Mutating a nanobody against a bacterial VOC family protein

The target was a bacterial VOC family protein: MLGGAQPVAFLAITDVERAKAFYGDVLGLRLISDDPFALVFDLAGVSLRLQKLREFLPHSFTSLGWQVDDATAVIVALRARGVEFERYGFIEQDADGLWTAPGGTRVAWFKDPDGNLLSLTQHAAG

The starting binder was a nanobody (VHH): ELQLVESGGGLVQAGGSLTVSCAASGFTFSIPIIGWSRQAPGKERELVAMIINGVIISYADTVEGRFTISRDNAKNTLYLQMNSLKPEDTAMYYCVAEARIRDGRSSYNEKYWGQGTQVTVSG

Backbone model:
Amino acid sequence: MLGGAQPVAFLAITDVERAKAFYGDVLGLRLISDDPFALVFDLAGVSLRLQKLREFLPHSFTSLGWQVDDATAVIVALRARGVEFERYGFIEQDADGLWTAPGGTRVAWFKDPDGNLLSLTQHAAG
Amino acid sequence: ELQLVESGGGLVQAGGSLTVSCAASGFTFSIPIIGWSRQAPGKERELVAMIINGVIISYADTVEGRFTISRDNAKNTLYLQMNSLKPEDTAMYYCVAEARIRDGRSSYNEKYWGQGTQVTVSG
């Protein structure tokens, strides 16, 4: 029943102008609206609602991710815009912060200004 | 300070099964990586199973299909179910975690290791 319905994605933010700068200017998403309860961005045809909260504790798991064709190129562009990618000591990540999973999938992690964990995934060439 | 305590090790026949557990206590800001490492006699430590950022599960090739990592968040307990055990799986099994630590104005990740639990596979 819901398999044909248009989904909406939700994240929490605590500072509207900071979130606009990050999701709009840094990530390049198009702002659709700014209502009293949320910022809404276009996420490849899905509405991304950034709920306006006074406080929240971000999840410890990845909240939103993008599948990309060239993770290295995306990382370079985002770092040039001030994004810092997460590094972990227990996994081997290259100079760009990419971890290659068994099977060849490549993943890098970064956070928005409120600590929501985000990711880039490049699947192995098929 | 995060503490990791393993249990459940022992002697098992080849082809058998065993579950080891890790109780985590002491709160940190977050734990982006938690998992299992093992060290066989005379060998270097090998990461065998990890949960990365709560959602990605990765296994070493040597255990894939035979070992299953799982977590009970209510009990703060990590498990490793080991099936179809081989003599080559004989090792000290360590619970490992990378936890984010806040020190004044900065934060950083730090590695934590348990004391280990011995798994011995005979036959």

The site included a target loop running from E86 to I91 and the strand residues W99, W109, K111 and L117. The nanobody surrounded the loop's Y88, F90 and I91 with side chains from its three binding loops (CDRs) and its framework, while CDR2 also covered the two tryptophans. Numbering runs sequentially along each chain, not by an antibody scheme.

All structures and binding effects here came from computation, not measurement. A script made each variant from the incumbent, the best design so far.

The I33Y/R100H variant was predicted to be a far worse binder than the starting design. In CDR1, I33 had nestled against the target's Y88, F90 and I91, while R100 in CDR3 had formed a salt bridge with target E86. The variant had no reliable bound model. A tyrosine may have crowded the loop, but the two mutations could not be judged separately.

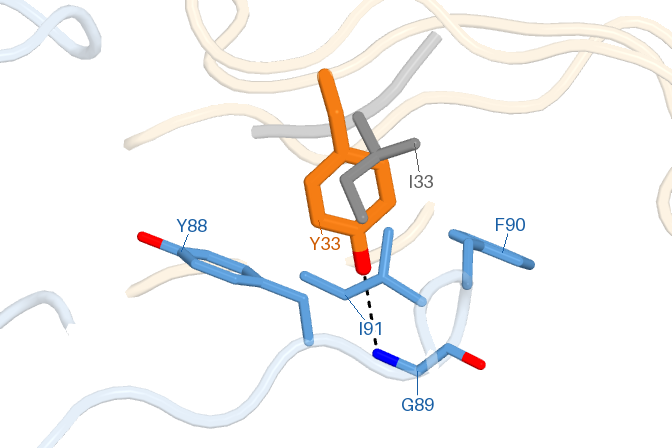
Binder I33Y beside target Y88, F90 and I91, with the old side chain gray, the new one orange and target residues blue. These views use one predicted model apiece and draw its polar contacts as dashes; the discussion ignores those that don't recur across predictions.

Next came I33Y/E98Y, which greatly worsened predicted binding. E98 in CDR3 had rested against target Y88 and F90 and hydrogen-bonded to the backbone of G89 and F90. No trustworthy complex emerged, perhaps because two added rings were too much bulk against one short loop.

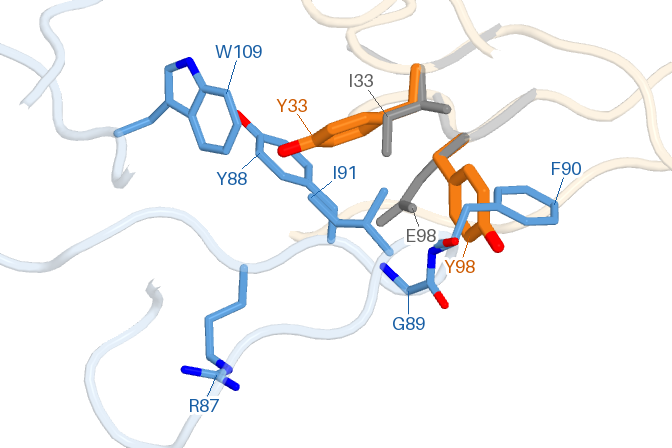
Binder I33Y/E98Y laid onto the earlier design's pose, near target R87 through I91 and W109.

For V55E, predicted binding was higher. The CDR2 valine had only grazed target F61 and T62, whereas glutamate lay against T62 and hydrogen-bonded to both it and target W109. Binder F29 also picked up a contact with target L57. A threonine hydroxyl and a tryptophan NH can both donate hydrogen bonds, which plausibly suited a carboxylate. This variant became the incumbent.

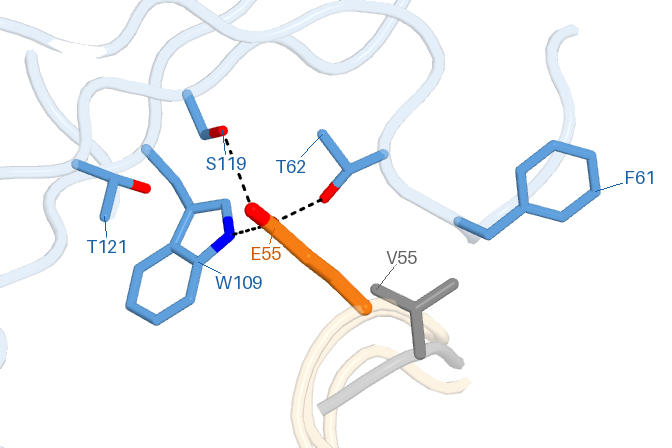
Binder V55E with target F61, T62, W109, S119 and T121.

The S58F/R100G variant was a worse binder than the incumbent in the predictions. Phenylalanine in CDR2 kept the serine's contact with target W99 and reached P102, but glycine gave up the salt bridge to target E86. Binder N53 also lost a backbone hydrogen bond to target T62, and binder E55 lost its bond to target W109. These losses may have outweighed the added nonpolar contact.

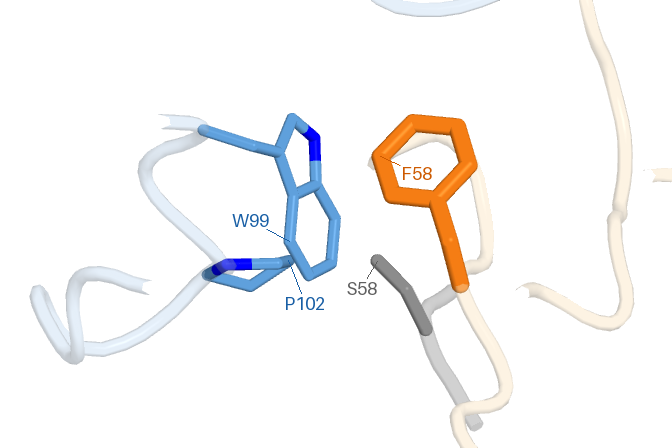
Binder S58F beside target W99 and P102.

K111Q, in the binder's CDR3, left computed binding about the same. Lysine had touched target G89 and F90 and hydrogen-bonded to the G89 backbone, while glutamate kept only the F90 contact. That hydrogen bond therefore seemed to contribute little. The incumbent stayed, with its lysine.

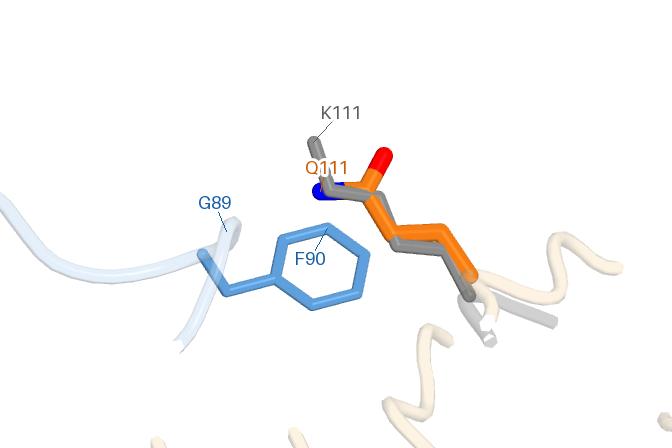
Binder K111Q beside target G89 and F90.

For N53R/E98L, predicted binding was far lower. N53 in CDR2 had hydrogen-bonded to target Y88 and the T62 backbone while touching W109 and L117. Arginine may have been too long for that space, and leucine could not supply the glutamate's hydrogen bonds to the target loop. Without a dependable pose, neither explanation could be singled out.

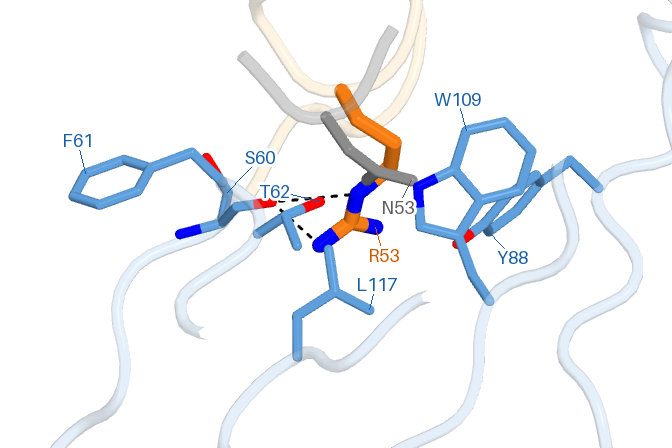
Binder N53R among target T62, Y88, W109 and L117.

The E98S/S106R variant was modelled as a better binder than the incumbent. Serine 98 stayed against target F90 and hydrogen-bonded to the backbone of Y88 instead of G89 and F90. Binder I52 gained a contact with target I91, while binder N53 settled against target Y88 and let go of T62 and W109. Position 106 in CDR3 made no lasting contact before or after. A small, neutral side chain at 98 may thus have fitted the loop better, though an effect of the arginine could not be excluded. Both mutations were carried forward.

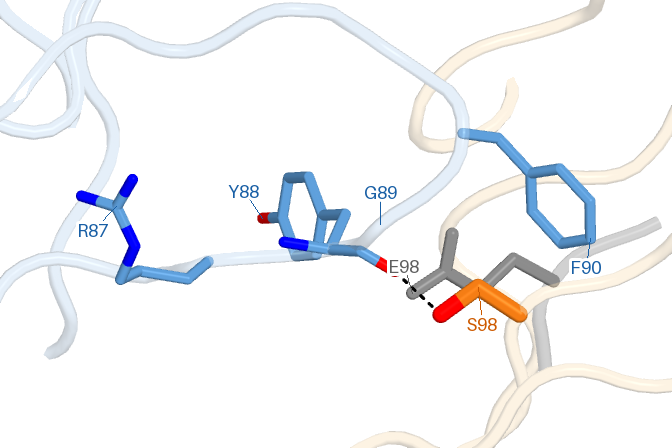
Binder E98S alongside target R87, Y88, G89 and F90.

Then came N53P, which sharply worsened predicted binding. The asparagine had sat against target Y88 and L117, hydrogen-bonding to the tyrosine. Proline has no polar side chain and restricts the backbone, either of which might explain why the variant could not be placed with confidence.

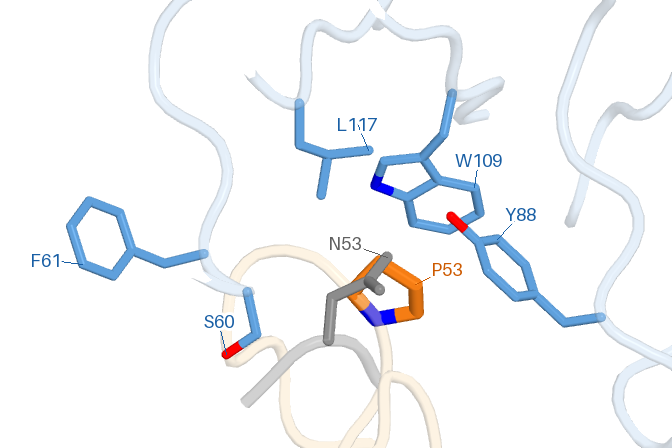
Binder N53P among target F61, Y88, W109 and L117.

For I33D/E55N, computed binding fell steeply, and no convincing complex was found. Aspartate put a charge where isoleucine had met target Y88, F90 and I91, probably a costly place to bury one. The shorter asparagine may also have failed to reach target T62 and W109, the glutamate's hydrogen-bonding partners.

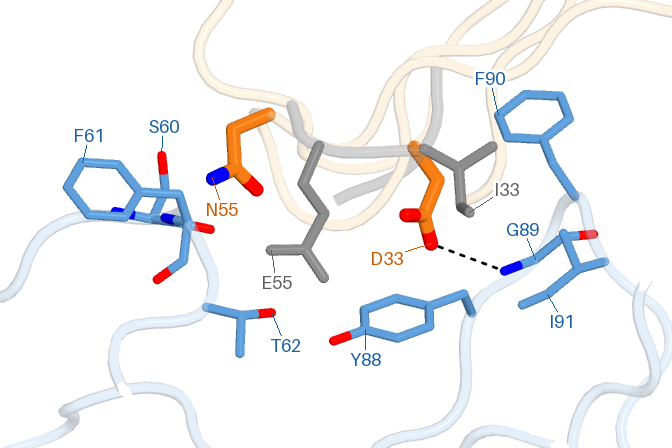
Binder I33D/E55N with target F61, T62, Y88, F90 and I91.

The binder's N109W variant was expected to bind far worse than the incumbent. This CDR3 position kept its hydrogen bond to the target R87 backbone and added a contact with Y88. Elsewhere, binder S98 switched its backbone partner from target Y88 to G89, and binder E55 lost its bond to the target T62 backbone. The large ring may have nudged the interface out of place, though these shifts did not clearly explain so large a drop.

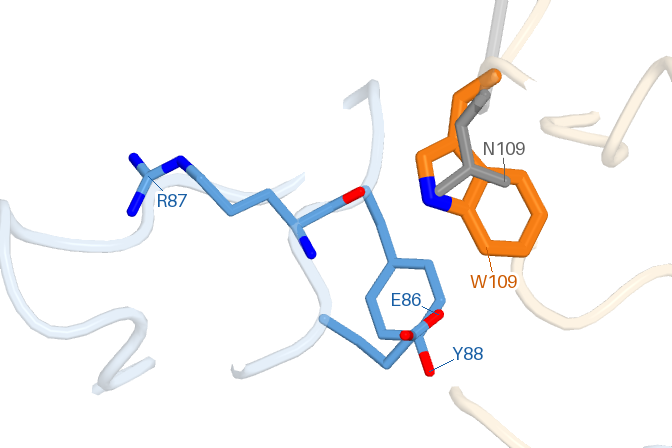
Binder N109W beside target E86, R87 and Y88.

N53G made predicted binding much weaker and left no reliable pose. Glycine removed the side chain that had met target Y88 and L117, and may have loosened CDR2. Since it added no bulk, the result suggested that asparagine contributed something beyond simply fitting.

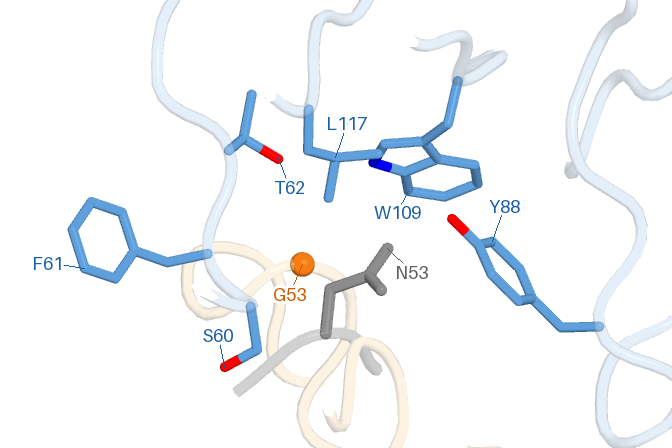
Binder N53G among target T62, Y88, W109 and L117.

For S58M/R100E, modelled binding was higher. Methionine spanned target W99 and P102, where serine had touched only W99. Arginine 100 had paired with target E86 but also sat near the positive charge of target K111, and glutamate formed a salt bridge with that lysine instead. Turning repulsion into attraction and covering more nonpolar surface could both have helped, even though binder E55 lost its bond to target W109. The pair joined the incumbent.

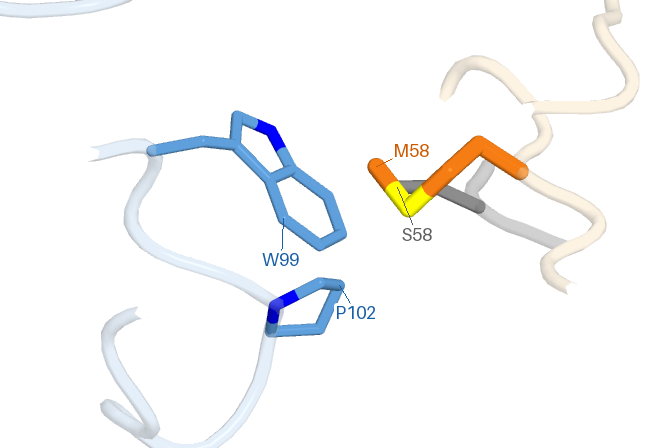
Binder S58M beside target W99 and P102.

The E55V/S98E variant, which restored two starting residues, was predicted to be a far worse binder than the incumbent. Valine made no consistent contact, giving up the hold on target F61 and T62, while glutamate 98 recovered its bonds to the target G89 and F90 backbone. The result agreed with the earlier gains at these positions, without showing how much each reversal cost.

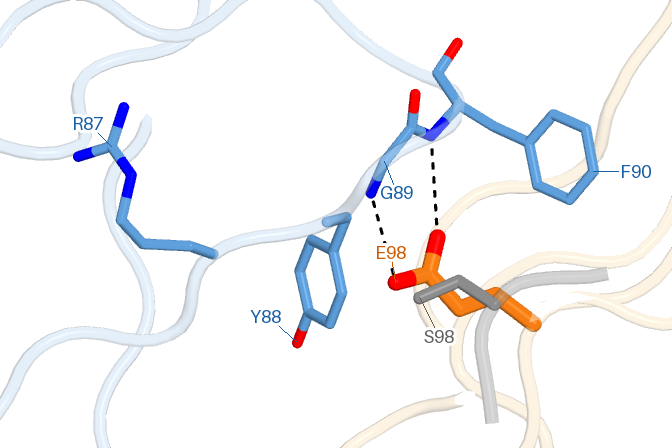
Binder S98E alongside target R87, Y88, G89 and F90.

P32L/S98Y greatly weakened computed binding. Leucine in CDR1 touched target Y88 as proline had, while tyrosine spread across target Y88, G89 and F90 without the serine's hydrogen bond. Binder N109 and E55 lost their bonds to the backbone of target R87 and T62, respectively. The extra bulk may have displaced these polar contacts.

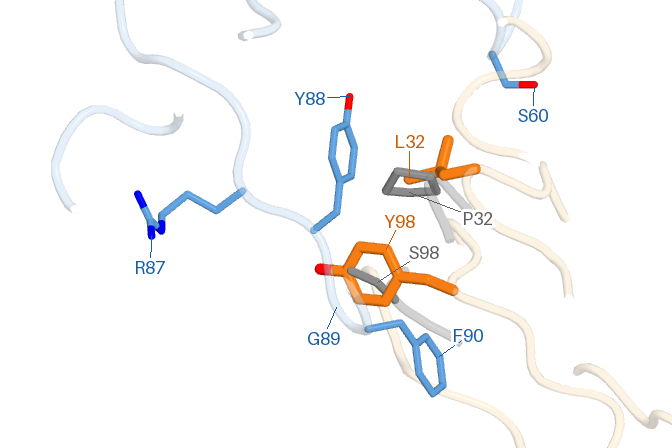
Binder P32L/S98Y with target S60 and R87 through F90.

For N53Q, predicted binding was far lower. Glutamine preserved the hydrogen bond to target Y88 but leaned on W109 rather than L117. Nearby, binder E55 lost its contact with target F61 and its hydrogen bonds to T62. One extra methylene was apparently enough to disturb this part of CDR2.

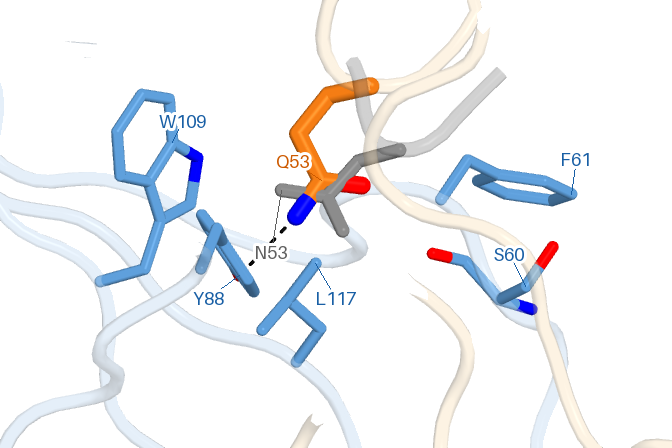
Binder N53Q among target F61, Y88, W109 and L117.

The best design overall carried V55E/S58M/E98S/R100E/S106R. It had a confidently modelled interface and was predicted to bind far better than the start.

Its sequence was: ELQLVESGGGLVQAGGSLTVSCAASGFTFSIPIIGWSRQAPGKERELVAMIINGEIIMYADTVEGRFTISRDNAKNTLYLQMNSLKPEDTAMYYCVASAEIRDGRRSYNEKYWGQGTQVTVSG

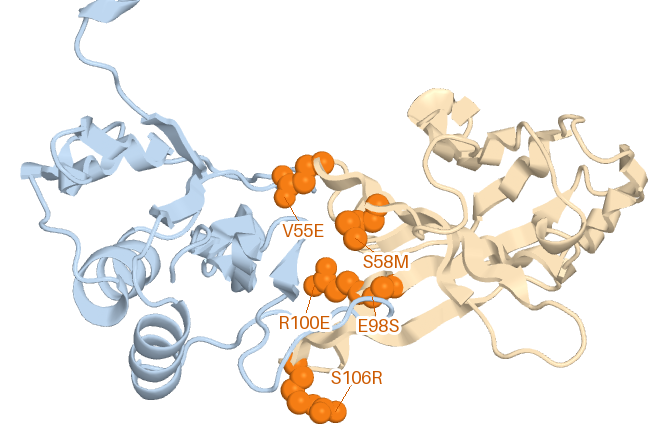
The final complex, with the target pale blue, the binder pale orange and side chains that differ from the start as orange spheres.

Against this target, the predictions favored a largely nonpolar cradle for Y88, F90 and I91, built from binder P32, I33, L47, M50, I52, V96 and W113, with I52 and I56 also covering the target's tryptophans. Within that surface they favored well-placed polar groups. The clearest were binder N53, bonding to target Y88, and binder E55, bonding to target T62. Paired mutations gave less direct support for a small polar residue at binder 98, a flexible nonpolar one at 58 over target W99 and P102, and an acid at binder 100 facing target K111. The binder's own K111 tolerated glutamine, and its R106 had no evident contact role.

The predictions disfavored every replacement tried for binder N53, even glutamine, along with variants that put a charge at binder 33 or a large aromatic ring at 33, 98 or 109. Around the target's Y88 and F90, they favored compact side chains that left the neighboring hydrogen bonds in place.